# Nanobody mutations against a cyclic nucleotide-binding domain-containing protein

The target is a cyclic nucleotide-binding domain-containing protein from Bacteroidota.

Target sequence: MRNALSAIDRYYKLSNQSKNLIIDEMEAFRMKKGEVLIQEHSPSPYLFFIEKGAVKNHYIDEKGNKQVVWFGFEGDICFSLNSYINMSYMHETTELIEDSLFYRVKISHVKALYSDYCDWANWGRCFIENVFVKTVKELDEYKALSAKEKYLSLIGNNLNVKKRVPLKDIASYLGVSPVTISRLRKELENEEPISH

Starting nanobody, numbered sequentially along the chain: EVQLLESGGGEVQPGGSLRLSCAASGFIFRFSSMSWYRQAPGKQREWVSTIIAYDITYYAESVKGRFTISRDNAKNTLYLQMSSLRAEDTAVYYCAKLLGEGIQATDEEDAYWGQGTLVTVKP

Predicted structure:
């Protein structure tokens, strides 16, 4: 449970007693590569903590193409934002990139902790603030950065992406072709280090 | 390659002030999450402060109101302004570039770390 506890500690420091309030309600389970953790248009009333493995989020666009929008690894939290904010449906599907081990907890229990405990309320605030800022940053990066800069930002902020994510999924996430990613990788191997 | 170089440490009297700097290179600075950590002798490294995109700031309770994290995106430099210093603030201070999500690194591999700068608050 080391990576699930790390995921909690990333947002707000809680005592071991406070952490036990969520741990006691967690359920462990395993899934295989390619299985779906969160299905679009279905209720998902849980937070999922990645203890081991990797996932991706995607949606199907108007042309029927899979568009990747997020990657998750050990210490990340998967959830439906719609279910978290009491909406009925999720627009995205969460699919496993690797065989994985999760801990899940009901969102209703987490929200009860926010109501009953000040430190859990602070955790929830920091968690959602981080999600919001990350979303805005990604929009700004999409508008402002070249394909090369977007790639550097992605792999520089998460070492797992380069090592564990298939090239086609990286390309989908960045909105470019797989050939473009291959070209960028070759250029960066020839440009060591980037100094300006 | 990510490089982080801290400076500005030294000795100070209780109640004094210091400003730490961290020169950064090898990544897109303005969108990165950057932190200060500290490690007192015989203790675990502890989180002090984080600045994320759009200069939103977070502080450990023990330093809130006394320390200010900031950065200059034009100079790729992170700062920690420390005031009202106390003996318990004595530590090696580390600059960190966070990897992954959240406002704290929980493992050594969840950040790039500088070499550190020593701050000593005289008893």
């Amino acid at each position: 449970m080391r990576n699930a506890l790390s995921a909690i500690d990333r947002y707000y420091k809680l005592s071991n007693q406070s952490k036990n309030l969520i741990i006691d309600e967690m359920e462990a389970f395993r899934m295989k590569k390619g299985e779906v953790l969160i299905q679009e248009h279905s209720p998902s009333p849980y937070l999922f903590f990645i203890e081991k493995g990797a996932v991706k989020n995607h949606y199907i666009d108007e042309k029927g193409n899979k568009q990747v929008v997020w990657f998750g690894f050990e210490g990340d939290i998967c959830f439906s934002l719609n279910s978290y904010i009491n909406m009925s449906y999720m627009h995205e599907t969460t699919e496993l990139i690797e065989d994985s081990l999760f801990y899940r907890v009901k969102i209703s229990h987490v929200k009860a902790l926010y109501s009953d405990y000040c430190d859990w309320a602070n955790w929830g605030r920091c968690f959602i603030e981080n999600v919001f800022v990350k979303t805005v940053k990604e929009l700004d990066e999409y508008k402002a950065l070249s394909a090369k800069e977007k790639y550097l930002s992605l792999i520089g902020n998460n070492l797992n992406v380069k090592k564990r994510v298939p090239l086609k999924d990286i390309a989908s996430y960045l909105g470019v072709s797989p050939v473009t990613i291959s070209r960028l990788r070759k250029e960066l191997e020839n440009e060591e280090p980037i100094s300006h | 390659e990510v490089q982080l170089l801290e400076s500005g440490g030294g000795e100070v009297q209780p109640g004094g002030s210091l400003r730490l700097s961290c020169a950064a290179s090898g990544f897109i600075f303005r969108f990165s999450s950057m932190s200060w950590y500290r490690q007192a002798p015989g203790k675990q490294r502890e989180w002090v402060s984080t600045i994320i995109a759009y200069d939103i700031t977070y502080y450990a309770e023990s330093v809130k109101g006394r320390f200010t994290i900031s950065r200059d995106n034009a100079k790729n430099t992170l700062y920690l302004q420390m005031s009202s210093l106390r003996a318990e603030d004595t530590a090696v201070y580390y600059c960190a570039k966070l990897l992954g999500e959240g406002i704290q690194a929980t493992d050594e591999e969840d950040a790039y770390w500088g070499q550190g700068t020593l701050v000593t608050v005289k008893p």

All structures and outcomes here come from computation, not from laboratory measurement.

## CDR2 and the middle of CDR3

Problem 1. What does I52→L, in the binder's CDR2, do?

Solution. Predicted affinity is much higher, and L52 is kept. Both side chains rest against V133 on a target helix, so leucine's shape may simply suit this nonpolar spot better. Elsewhere, binder F31 gains contact with target D140, and binder I103 with target C126.

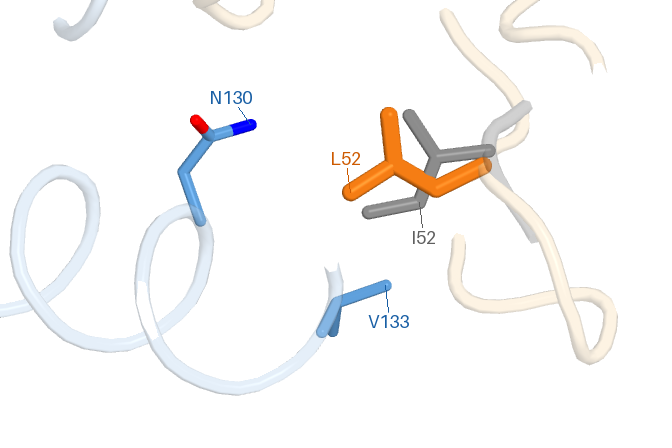
I52→L near target N130 and V133, with the old side chain gray, the new one orange and target residues blue. In every panel, a dashed line is a polar contact in that particular model; the description keeps to bonds found in a majority of the models.

Problem 2. How does G102→N, in CDR3, compare with the best design so far?

Solution. The calculation strongly disfavors it, so glycine stays. The G102 backbone hydrogen-bonds to target N130, whereas the mutant cannot be placed reliably on the target. A side chain here may crowd the interface or prevent a bend that glycine allows.

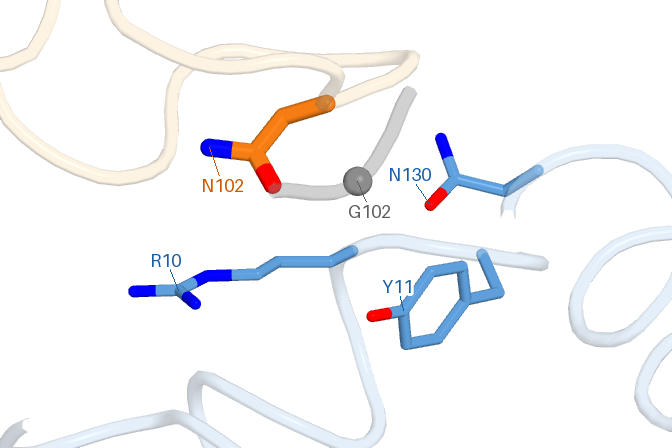
G102→N with target R10, Y11 and N130.

Problem 3. What happens when Y58→D in CDR2 accompanies G102→I?

Solution. The pair is predicted to impair binding severely and is dropped. Binder Y58 lies against target C126 and hydrogen-bonds to E129, while binder G102 bonds to target N130. The mutant has no dependable bound arrangement. Aspartate might repel E129 and isoleucine might crowd the loop, but their effects cannot be separated.

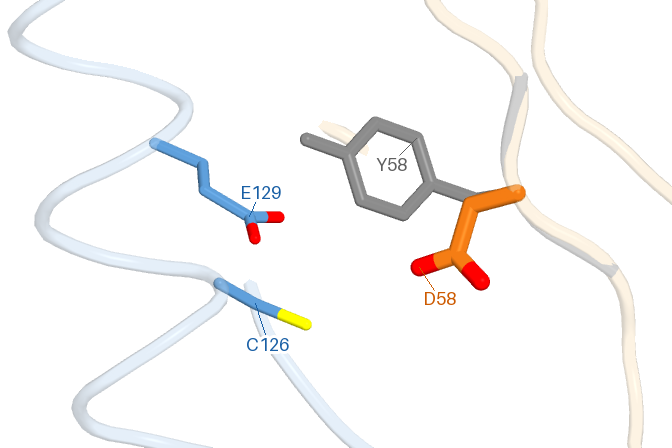
Y58→D, overlaid on the earlier design's pose, with target C126 and E129.

Problem 4. What is the effect of A53→P in CDR2?

Solution. The predicted effect is positive, and P53 is carried forward. Alanine touches target K137, and proline reaches V133 as well. Its ring adds nonpolar surface and may steady the loop against the helix.

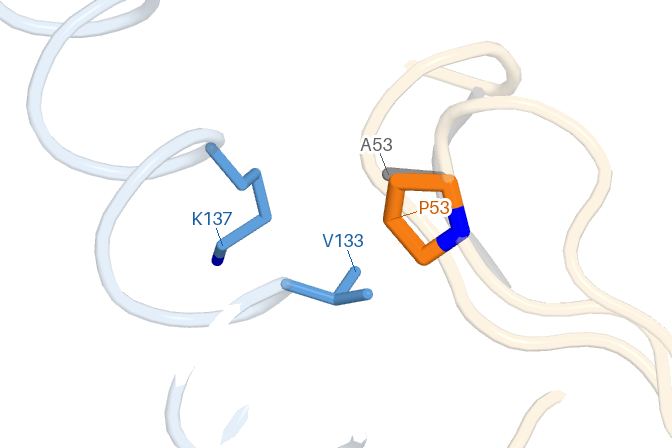
A53→P beside target V133 and K137.

Problem 5. How does a mutant with Y54→N in CDR2 and Q104→Y in CDR3 fare?

Solution. Its predicted affinity is much lower, and neither mutation is kept. Binder Y54 covers target V133, V136 and K137, and hydrogen-bonds to D140 and the V136 backbone. Asparagine only grazes this patch. Binder Y104 retains the backbone bond to target R10 and adds contacts from R10 through K13. Losing the ring at 54 plausibly outweighs those additions, though neither mutation is tested alone.

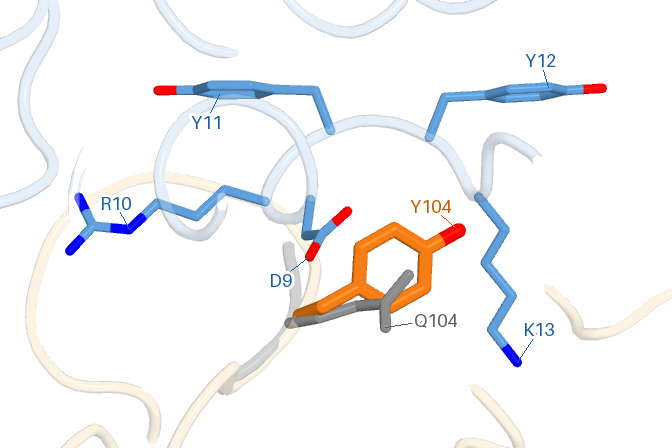
Q104→Y alongside target D9, R10, Y11, Y12 and K13.

## CDR3 around target R10 and Y11

Problem 6. Does I103→M change the prediction?

Solution. Predicted affinity is about the same, so isoleucine stays. Both residues form a backbone-to-backbone hydrogen bond with target R10 and lean on Y11. Methionine also reaches target C126, but binder G102 loses its bond to target N130, perhaps offsetting the gain.

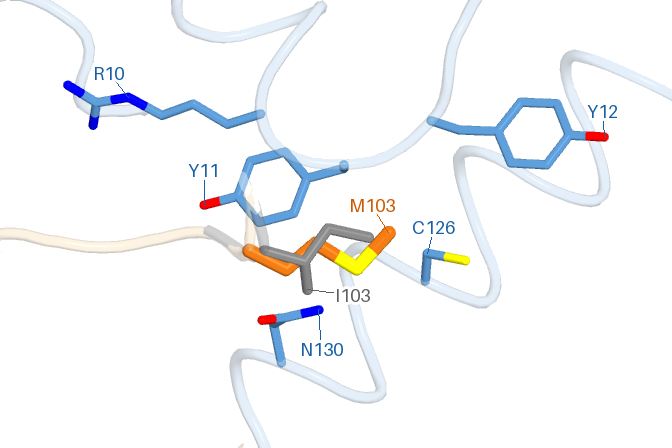
I103→M among target R10, Y11, C126 and N130.

Problem 7. What about I103→Q at the same position?

Solution. This mutant is disfavored by the calculation and set aside. Glutamine preserves the contacts with target R10 and Y11, touches N130 and hydrogen-bonds to the C126 backbone. The site seems to prefer a nonpolar group, as the new bond may not repay the cost of stripping water from an amide.

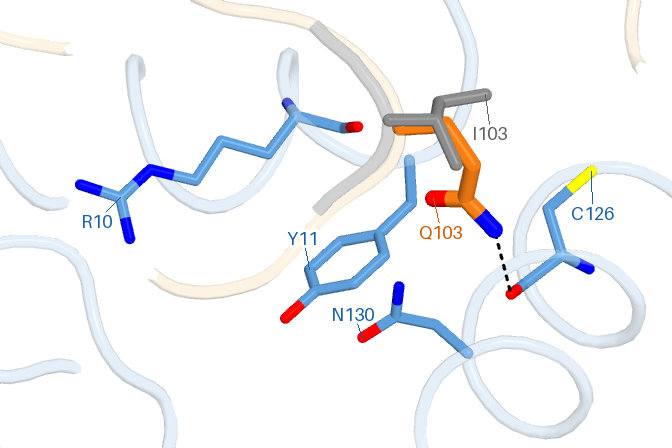
I103→Q with target R10, Y11, C126 and N130.

Problem 8. What do I103→V and Q104→R do together?

Solution. They are predicted to improve binding, and both enter the best design so far. Valine maintains isoleucine's contacts with target R10 and Y11. Arginine keeps the backbone bond to target R10 and newly rests against D9 and R10, while binder G102 loses its bond to target N130. A more compact fit at 103 or the added contact at 104 could be responsible.

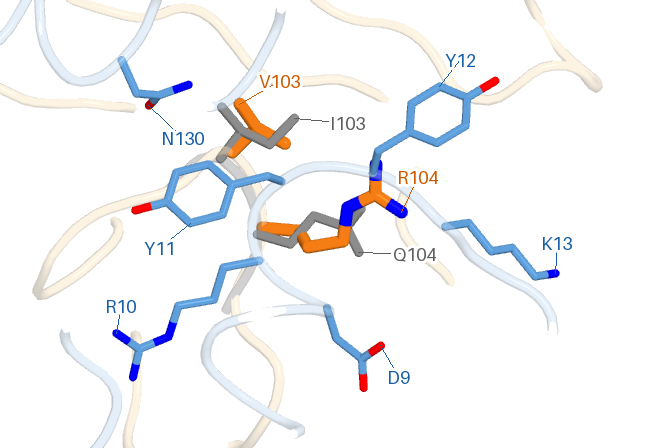
I103→V and Q104→R near target D9 through K13 and N130.

Problem 9. How does the design respond to G100→K?

Solution. The calculation favors it, and K100 is retained. Glycine's backbone bond to target N157 gives way to a lysine that runs along target R10 and hydrogen-bonds to the E74 backbone. Binder E101 and G102 gain backbone bonds to target R10 and N130, respectively, and binder V103 reaches target C126. This resettling apparently outweighs both the positive charge placed near R10 and the lost contacts of binder L99, E101 and T106 with target N157, W70 and S6.

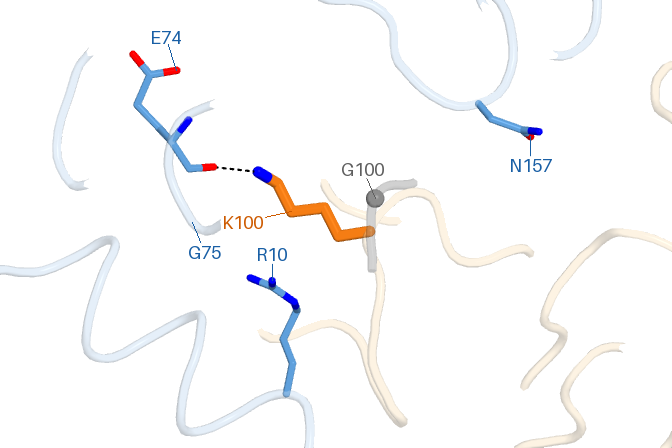
G100→K with target R10, E74, G75 and N157.

## The three loops along the target helices

Problem 10. What follows from combining Y54→R in CDR2 with D107→N in CDR3?

Solution. The predicted effect is negative, so both are discarded. Arginine touches target V136 and forms a salt bridge with D140, but gives up tyrosine's contacts with V133 and K137. Asparagine trades the salt bridge to target R2 for simple contact and a hydrogen bond to S6. Either the lost aromatic surface or the lost charge pair could matter.

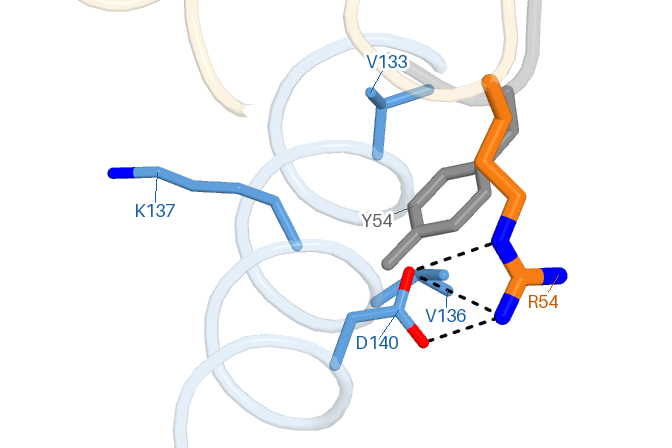
Y54→R facing target V133, V136, K137 and D140.

Problem 11. What does S33→T in CDR1 do?

Solution. Predicted binding is essentially unchanged, and serine stays. Neither residue touches the target consistently, which probably explains why the extra methyl group matters little. Binder V103 loses contact with target C126 at no evident cost.

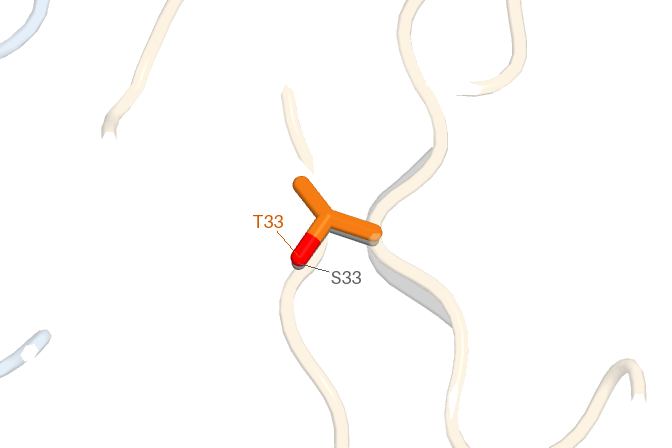
S33→T, with no target residue near enough to draw.

Problem 12. What happens when R104→Q restores the starting residue in CDR3?

Solution. The predicted effect is neutral, and R104 remains. Glutamine holds on to target R10, backbone bond included, but loses D9 and K13. Binder E101 and T106 pick up contacts with target N130 and S6, while binder V103 leaves target C126. Arginine thus looks dispensable, hinting that valine drives the gain in Problem 8, although K100 has since changed the surroundings.

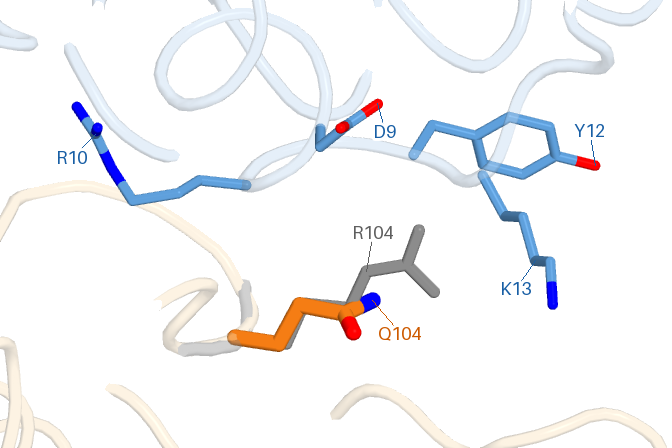
R104→Q near target D9, R10, Y12 and K13.

Problem 13. How does V103→Y in CDR3 fare?

Solution. Predicted affinity is far lower, so valine stays. Tyrosine keeps the backbone bond to target R10 but lies along R10, Y11 and Y12 instead of spanning Y11 and C126. Binder Y54 and Y58 lose contact with target V133 and C126, respectively, although binder P53, K97 and L99 gain contacts. The ring may be too bulky for the site, shifting the whole binder.

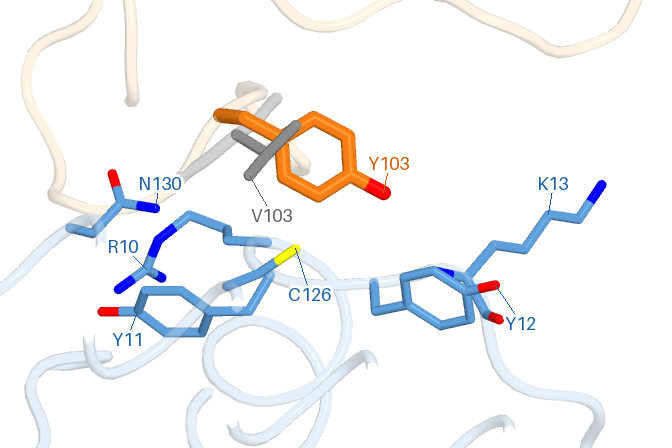
V103→Y with target R10 through K13, C126 and N130.

Problem 14. What is the joint effect of G102→T and T106→W in CDR3?

Solution. The pair is predicted to impair binding and is not adopted. Binder T102 touches target R10 and Y11 but lacks glycine's bond to N130. Binder W106 lies against target S6 and D9, without threonine's hydrogen bond to S6 or contact with R10. Binder E101 also loses its bond to target R10, though binder K100 gains a salt bridge with target D76. The result fits a preference for glycine at 102, but tryptophan may contribute.

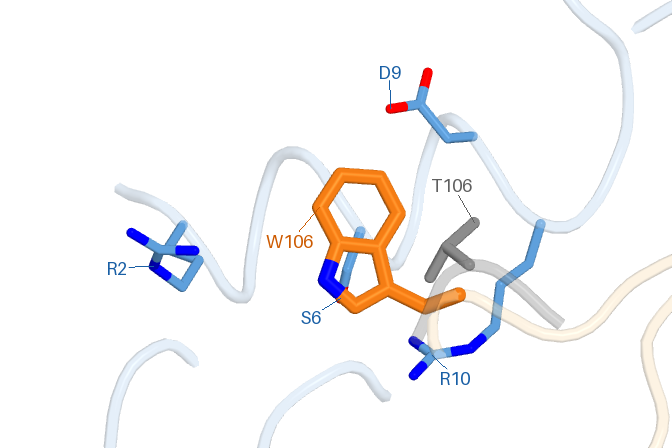
T106→W beside target R2, S6, D9 and R10.

Problem 15. How does F31→Y in CDR1 affect the design?

Solution. The calculation shows no clear preference, and phenylalanine stays. Both rings sit against target K137, D140, E141 and L145, and the added hydroxyl appears to find no new partner.

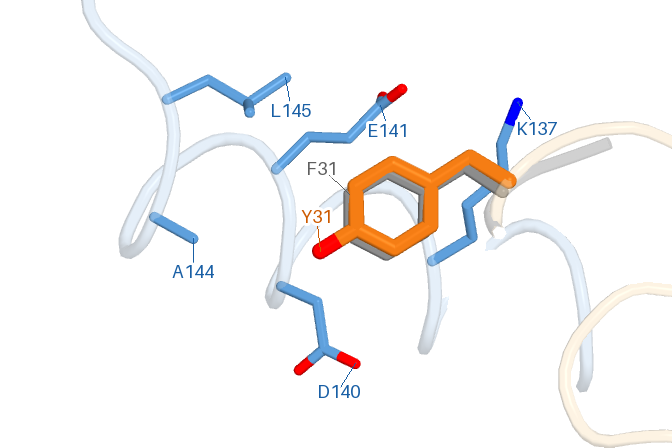
F31→Y against target K137, D140, E141, A144 and L145.

## The whole interface

The best design overall carries I52→L, A53→P, G100→K, I103→V and Q104→R. Its predicted affinity is far higher than that of the starting nanobody, and its interface is modelled with confidence.

Final sequence: EVQLLESGGGEVQPGGSLRLSCAASGFIFRFSSMSWYRQAPGKQREWVSTILPYDITYYAESVKGRFTISRDNAKNTLYLQMSSLRAEDTAVYYCAKLLKEGVRATDEEDAYWGQGTLVTVKP

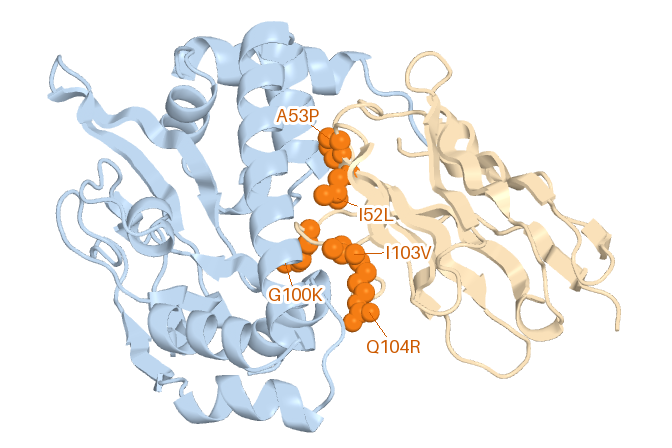
The final complex, with the target pale blue, the binder pale orange and side chains that differ from the start as orange spheres.

Along the target helix bearing V133 and K137, the predictions favor nonpolar and aromatic binder residues: leucine at 52, proline at 53, and either phenylalanine or tyrosine at 31. Binder Y54 and Y58 combine ring contacts with hydrogen bonds to target D140 and E129. Both look worth preserving, although their replacements are tested only alongside other mutations.

Around target R10 and Y11, the predictions favor a CDR3 held by backbone hydrogen bonds, with lysine at 100, glycine at 102 and a nonpolar, nonaromatic residue such as valine at 103. Position 104 accepts glutamine or arginine. Binder T106 and D107 supply a hydrogen bond to target S6 and a salt bridge to R2, though their separate value is untested.

The calculations argue against a side chain at 102, an amide or a bulky ring at 103, and probably the loss of either CDR2 tyrosine. Additional contacts alone do not ensure higher predicted affinity.